Engineer: The target is a bacterial antibiotic biosynthesis monooxygenase: MKTILAAACLTLSCAVHAKDTAEQPEPQDMVVEIYRIAPGKHREFLEAIARFDEVNRLAGLPPRQLYVHQEGASWDFMLIQPARTPDDKRAALDAAWDKLKLPSGPDYFFSFRSMIAEHTDTFVGGPTSAAAYLARAKPKDPE

The starting minibinder is: MDRLPKLYVNEEKRSFVAYETLDDGSVRFQAWTADGEWVKKTLSAEEFAAYFDEHFADAEEVSDGWFFR

Predicted structure:
């Protein structure tokens, strides 16, 4: 039961609801991949990423977020994408891969890995904001 | 909760398996075996464990995790 209202007419409608932060969605599980590319392989690496993004587009999924190094720590590219493919999108991704005739065998796997000098993956939740994150941290009853 | 994707590689044999556990507990994977077989399948957790033990017991988990198609 929720009591509201004060203003002009004192007509209060009060309902106690578990109010979600509807405009503050739960952070999505994401992976942040930071790459240092092998010498001479930067164009080829980006061409591969562009092809993977086209697979996503055909399957109705967004492209990877790409950040290109400008200054600071030693890396070339940062890519951010969902940590998991939704189960209901797997068939569409497989079909898109086949439609684009992209390789999926071991030669492609090892060729792609050969473009990478170093990389790290970090699993995160986001994007979010400090305010949204704090709003989701509900007080415990009865504290 | 769905488990995050995993990748195991044997660099010497040039073999690998990338897999993830689906919501129903089955395991979807792609593998290149040392015998030169390309496999893309979904198996039950028990069937996948047996497959992994047969083909990838000597592979190493890649510390930098990598999800791929």
């Amino acid at each position: 039961m929720k009591t509201i209202l004060a203003a002009a007419c004192l007509t209060l409608s009060c309902a106690v609801h578990a109010k979600d932060t509807a405009e503050q969605p739960e952070p999505q599980d994401m992976v942040v991949e930071i790459y240092r590319i092998a010498p001479g392989k930067h164009r080829e690496f980006l061409e591969a990423i562009a092809r993977f993004d086209e697979v996503n587009r055909l399957a109705g999924l967004p492209p990877r977020q790409l950040y290109v190094h400008q200054e600071g720590a030693s890396w070339d590219f940062m890519l951010i994408q969902p940590a998991r493919t939704p189960d209901d999108k797997r068939a569409a991704l497989d079909a898109a891969w086949d439609k684009l005739k992209l390789p999926s065998g071991p030669d492609y796997f090892f060729s792609f890995r050969s473009m990478i000098a170093e990389h790290t993956d970090t699993f995160v939740g986001g994007p979010t904001s400090a305010a949204a994150y704090l709003a989701r941290a509900k007080p415990k009853d009865p504290e | 909760m769905d488990r995050l994707p995993k990748l195991y590689v044997n660099e010497e044999k040039r073999s690998f398996v990338a897999y993830e556990t689906l919501d129903d507990g089955s395991v979807r994977f792609q593998a290149w075996t040392a015998d030169g077989e390309w496999v893309k399948k979904t198996l039950s957790a028990e069937e996948f464990a047996a497959y992994f033990d047969e083909h990838f017991a000597d592979a190493e988990e890649v510390s930098d995790g990598w999800f791929f198609r």

Analyst: All structures and binding outcomes here are computed predictions, not measurements.

Engineer: Up, down or flat: how does L4Y/F16Y affect binding?

Analyst: Up, in the prediction, so this design becomes the current lead. In a binder loop, Leu4 touches only the target's Phe123, while Tyr4 also reaches Asp29 and Ala83. On the binder's second strand, Tyr16 keeps phenylalanine's contacts with target Phe109 and Phe110 and adds Pro106. Broader packing probably helps, though neither edit can be credited alone.

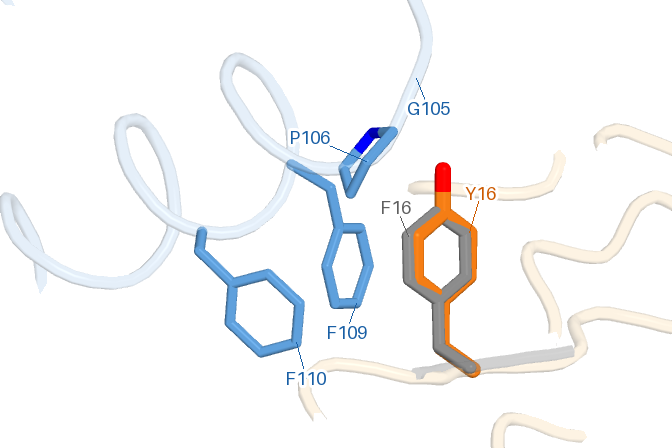
F16Y, with the old side chain gray, the new one orange, and target Gly105, Pro106, Phe109 and Phe110 blue. These views use one predicted model apiece and draw its polar contacts as dashes; only those that persist from model to model count as bonds in the text.

Engineer: Briefly: E20S and binding?

Analyst: It impairs predicted binding, so Glu20 stays. This glutamate on the binder's second strand forms salt bridges with target Arg84 and Arg90. Serine holds no lasting contact and the binder shifts, suggesting that these arginines need a negative partner with enough reach.

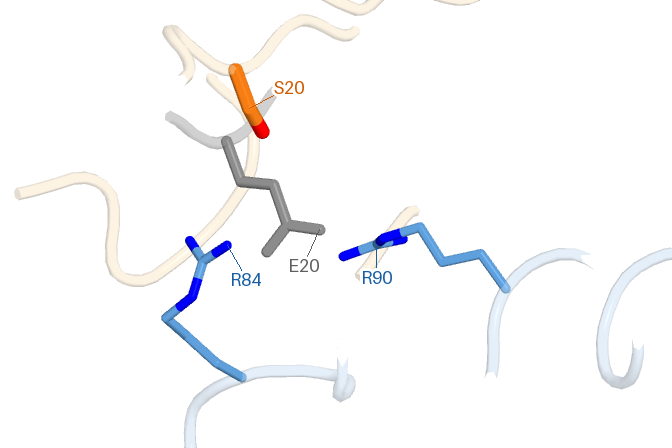
E20S beside target Arg84 and Arg90.

Engineer: With R28G, does the binder become less sticky toward the target?

Analyst: Yes, it is modelled as less sticky, and the edit is dropped. Arg28, on the binder's third strand, lies against target Arg90 despite their shared charge. Glycine loses that contact, the binder moves, and its Tyr4 comes away from the target. The arginine's packing may outweigh the repulsion, and glycine may also loosen the strand.

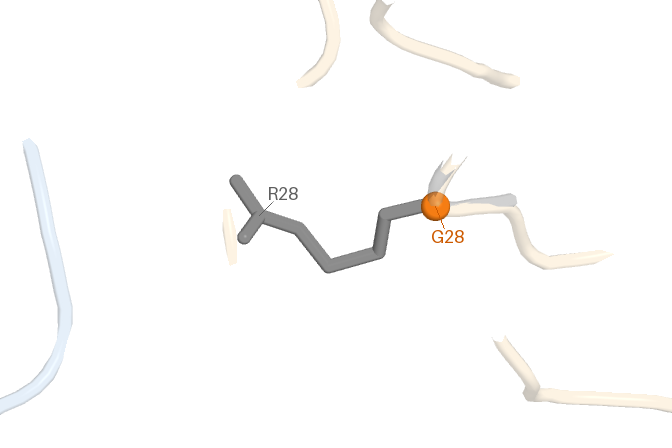
R28G, with the old binder laid onto the new pose and no target residue near enough to draw.

Engineer: Would D64G be considered an affinity-maturing edit?

Analyst: Yes, predicted affinity rises, making this the current lead. The binder's loop residue Asp64 has a salt bridge to target Arg113 and a hydrogen bond to His119. Glycine trades these for a backbone hydrogen bond to target Asp121, while binder Ser63 settles against target His119 and Thr120. Glycine's flexibility plausibly lets the loop fit along that target strand.

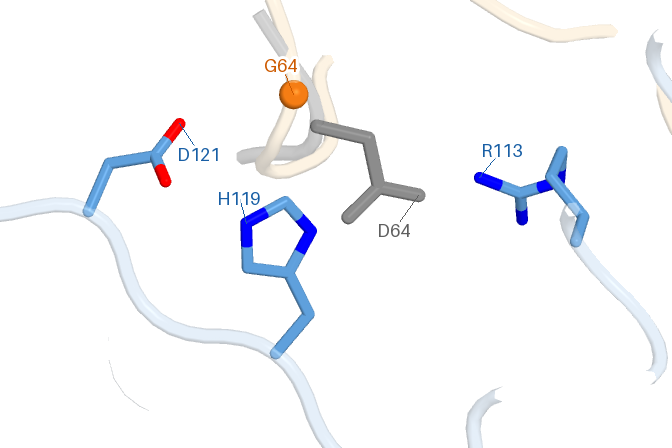
D64G with target Arg113, His119 and Asp121.

Engineer: Does R14W/E20Y strengthen or weaken the complex?

Analyst: It weakens the modelled complex, so neither edit is kept. On the binder's second strand, Trp14 rests against target Pro106, Asp107 and Phe110 but lacks arginine's salt bridge to Asp107. Binder Tyr20 touches target Arg84 and Arg90, replacing the salt bridge to Arg90 with a hydrogen bond. Aromatic packing seems a poor exchange for these charge pairs.

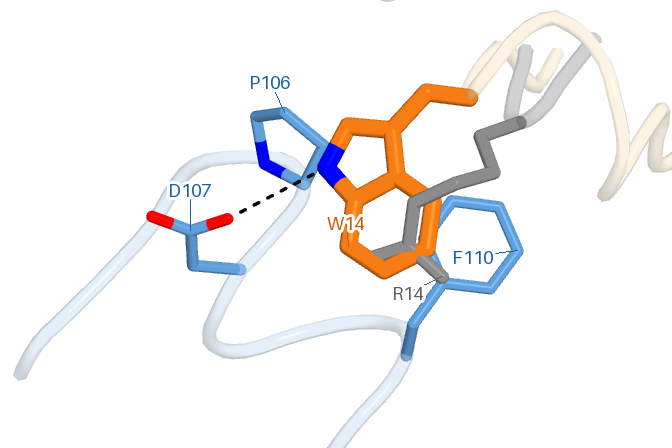
R14W with target Pro106, Asp107 and Phe110.

Engineer: If Y4R/Y16L is made, is the result a stronger or weaker binder?

Analyst: Weaker, by prediction, and the current lead stands. The binder's Arg4 keeps target Phe123 but loses tyrosine's contacts with Asp29 and Ala83. Its Leu16 still meets target Phe109 and also touches Pro106. Flat rings may fit these surfaces better, but the two effects cannot be separated.

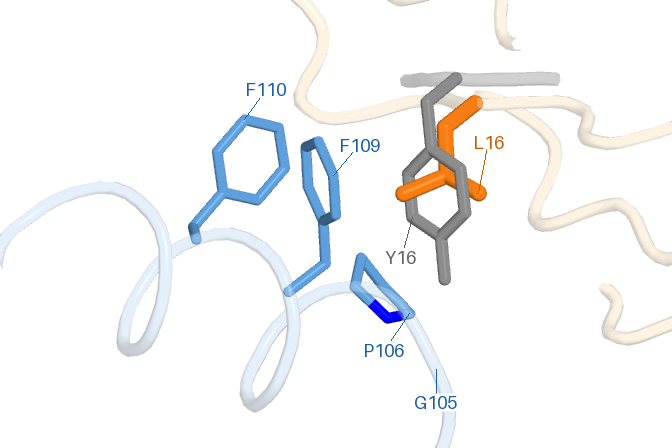
Y16L with target Gly105, Pro106, Phe109 and Phe110.

Engineer: For Y16L/R69D, is binding up, down or flat?

Analyst: Far down in the prediction, so both edits are discarded. In the current lead, binder Tyr16 rests on target Phe109, and the binder's terminal Arg69 on target Trp97. The edited binder cannot be placed reliably, so there are no trustworthy new contacts to explain the drop.

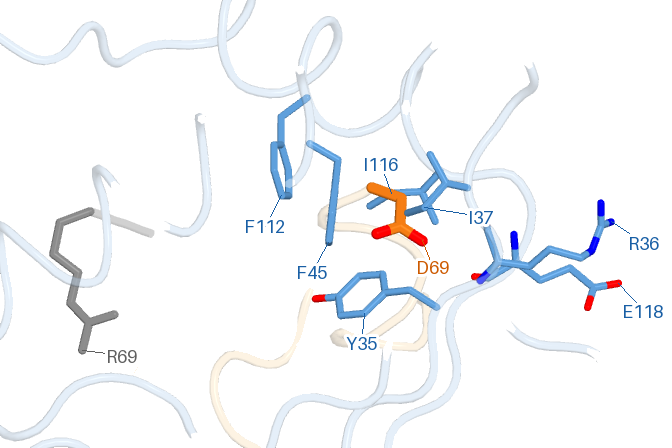
R69D laid onto the earlier design's pose, with target residues including Tyr35, Arg36, Phe112 and Glu118.

Engineer: Briefly, what does P5D/E20Y do to binding?

Analyst: It impairs computed binding, leaving the current lead unchanged. The binder's loop residue Pro5 only grazes the target, whereas Asp5 pairs with target Arg84 and Arg90. Binder Tyr20 leans on Arg90 without glutamate's salt bridge. The binder shifts, and its Tyr4 loses target Ala83 and Phe123, so relocating the negative charge may come at the expense of packing.

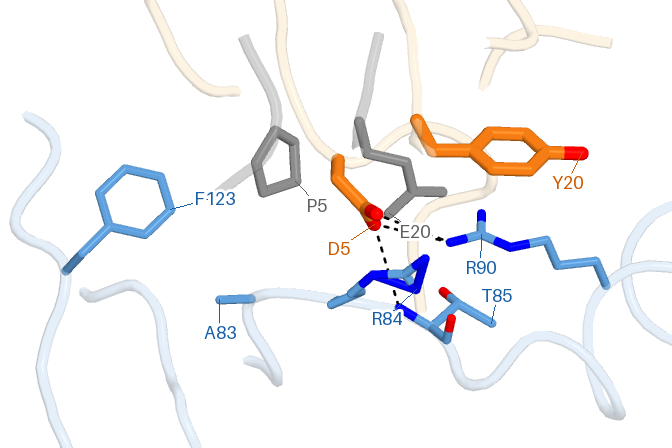
P5D/E20Y with target Ala83, Arg84, Thr85, Arg90 and Phe123.

Engineer: Does V62Y make the binder less sticky?

Analyst: Yes, less sticky is the prediction, so Val62 stays. This binder loop valine hardly reaches target Arg113, while tyrosine lies against it. However, neighboring binder Ser63 loses its packing and hydrogen bond with target His119. The bulky ring may disturb the loop's fit.

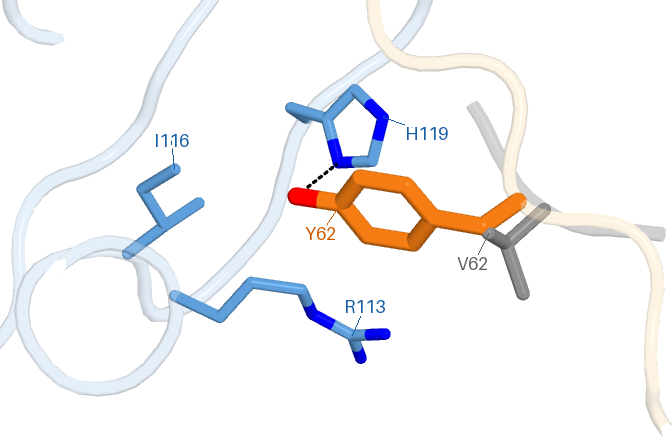
V62Y with target Arg113, Ile116 and His119.

Engineer: Would L22D/R69Y count as affinity-maturing?

Analyst: Yes, it matures predicted affinity and becomes the current lead. At the binder's tail, Tyr69 exchanges arginine's contact with target Trp97 for packing against Arg64 and Leu93 and a backbone hydrogen bond to Thr85. On the binder's second strand, Leu22 has no stable contact, and Asp22 sits near the similarly charged target Asp87. The tail looks the likelier source of the gain, but neither edit is isolated.

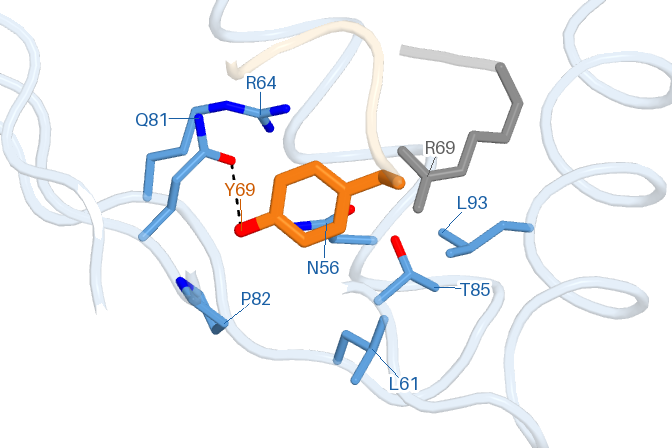
R69Y, with the old binder laid onto the new pose, among target residues including Arg64, Thr85 and Leu93.

Engineer: Does E11D/R28L strengthen or weaken the complex?

Analyst: It is expected to weaken it, and neither edit carries forward. In a binder loop, the shorter Asp11 retains glutamate's salt bridge to target Arg113 but loses its packing against Phe110. Binder Leu28 gives up arginine's salt bridge to target Asp87 and only skims Arg90. Reach may matter at both sites, along with charge at position 28.

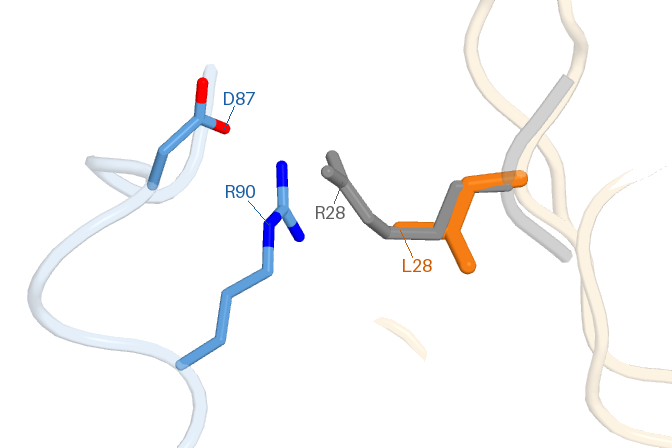
R28L with target Asp87 and Arg90.

Engineer: With R14K/T21Q, would you call the binder stronger or weaker?

Analyst: Much weaker, as modelled, so the current lead holds. Binder Lys14 still touches target Phe110 but loses arginine's salt bridge to Asp107. On the same strand, Thr21 only brushes target Arg84, while Gln21 makes a backbone hydrogen bond to it. Arginine's broad charged tip may suit Asp107 better, although the contacts do not fully explain so large a drop.

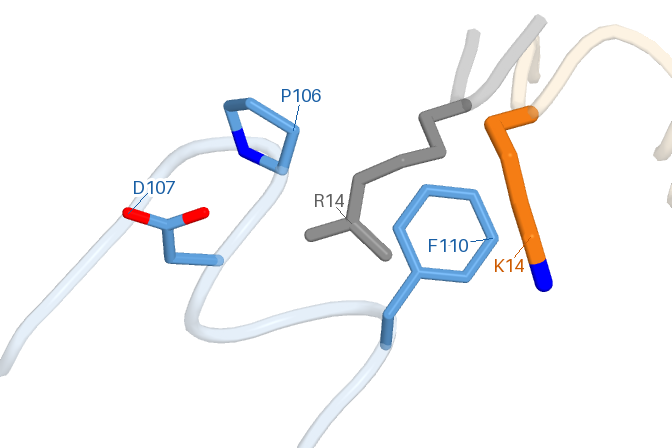
R14K with target Pro106, Asp107 and Phe110.

Engineer: Does L7M/F67L send binding up or down, or leave it flat?

Analyst: Down, according to the prediction, so both edits are set aside. Met7, on the binder's first strand, contacts target Phe109 as leucine does. In the binder's tail, Leu67 loses phenylalanine's contact with Phe109 and scarcely meets target Lys2 and Ile4. The binder also shifts, perhaps because its packing around Phe109 is altered.

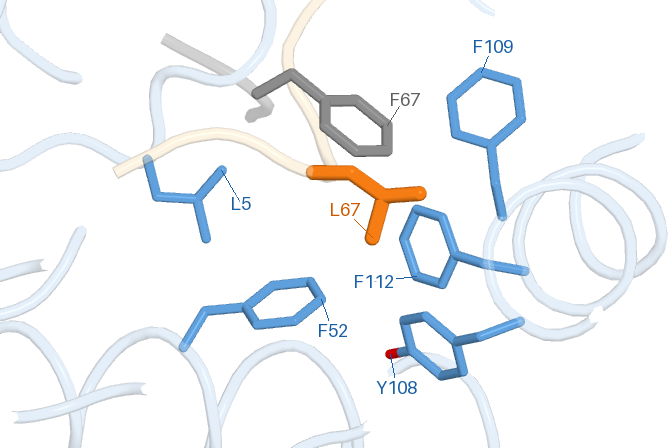
F67L with target residues including Phe52, Tyr108, Phe109 and Phe112.

Engineer: Briefly: F67E/Y69R and binding?

Analyst: It improves predicted binding, and this is now the current lead. Binder Glu67 gives up target Phe109 and makes only glancing contacts. Binder Arg69 leaves tyrosine's site to lie against target Asp94 and Trp97, forming a salt bridge with Asp94 and a backbone-to-backbone hydrogen bond with Gly105. Between them, binder Phe68 gains target Phe52 and Tyr108. Together, the edits seem to let the tail settle more favorably.

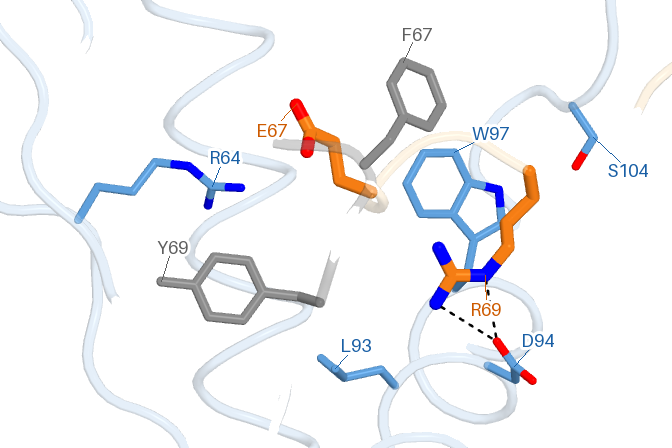
F67E/Y69R, with the old binder laid onto the new pose, near target Arg64, Leu93, Asp94, Trp97 and Ser104.

Engineer: With N10L/G64K, does the binder become less sticky?

Analyst: Yes, it is computed to be less sticky, so neither edit stays. On the binder's first strand, Asn10 grazes target Phe110 and Leu10 has no persistent partner. Binder Lys64 keeps the backbone bond to target Asp121 and adds contacts with Val31 and Ala83, but binder Val62 and Ser63 lose contacts. That again fits a loop that prefers glycine, though N10L may contribute.

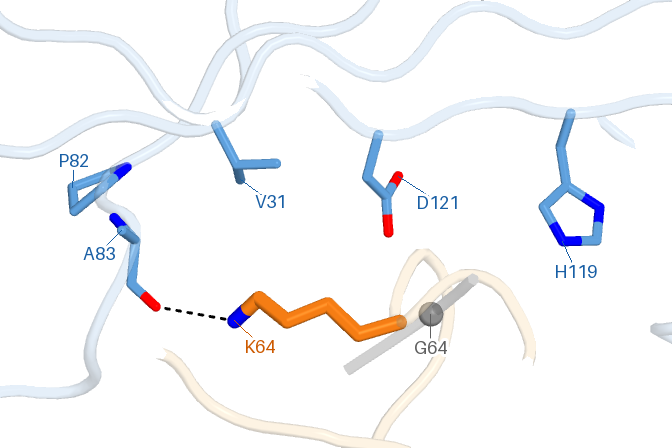
G64K with target Val31, Pro82, Ala83, His119 and Asp121.

Engineer: Would Y4L/E67F be considered affinity-maturing?

Analyst: No, it sharply erodes predicted affinity, and the current lead remains. Binder Leu4 keeps only target Phe123, losing Asp29 and Ala83. Unlike glutamate, binder Phe67 packs against target Phe52, but binder Phe68 loses Phe52 and Tyr108, and binder Arg69 loses its bond to target Gly105. The adjacent rings may compete for one patch, compounding the loss at position 4.

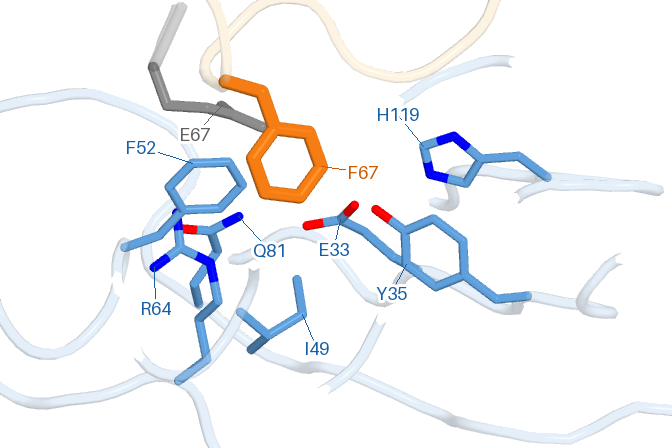
E67F with target residues including Tyr35, Ile49, Phe52 and Arg64.

Engineer: Which design is best overall?

Analyst: The one carrying L4Y/F16Y/L22D/D64G/F67E, with position 69 back at its original arginine. It is predicted to bind far better than the start, with a confidently modelled interface. Its sequence is: MDRYPKLYVNEEKRSYVAYETDDDGSVRFQAWTADGEWVKKTLSAEEFAAYFDEHFADAEEVSGGWEFR

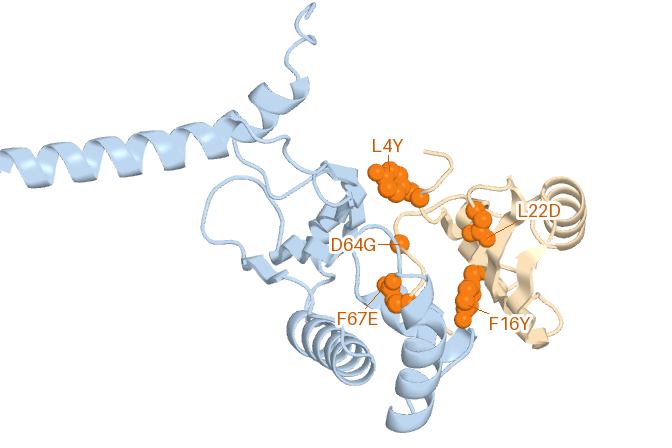
The final complex, with the target pale blue, the binder pale orange, and side chains that differ from the start as orange spheres.

Engineer: What does this target want from a binder?

Analyst: The predictions favor nonpolar and aromatic cover over target Pro106, Phe109 and Phe110, supplied by binder Leu7, Val9, Tyr16 and Trp32. Binder Phe68 extends that cover to target Phe52, Tyr108 and Phe112, while binder Tyr4 spans target Asp29, Ala83 and Phe123.

Around this packing, they favor long charged side chains. The binder's Glu11 pairs with target Arg113, its Arg14 with Asp107, its Glu20 with Arg84 and Arg90, its Arg28 with Asp87, and its Lys40 and Arg69 with Asp94. The binder's tail does best with glycine at 64 and with Glu67 and Arg69 flanking Phe68. Single edits support binder Glu20, Arg28, Val62 and Gly64, while the other preferences rest on paired edits or contacts alone.

The predictions disfavor shortening or neutralizing the charged residues at binder positions 11, 14, 20 and 28, removing the rings at 4 and 16, and adding bulk at 62 or 64. A new contact is often a poor trade when neighboring residues lose theirs.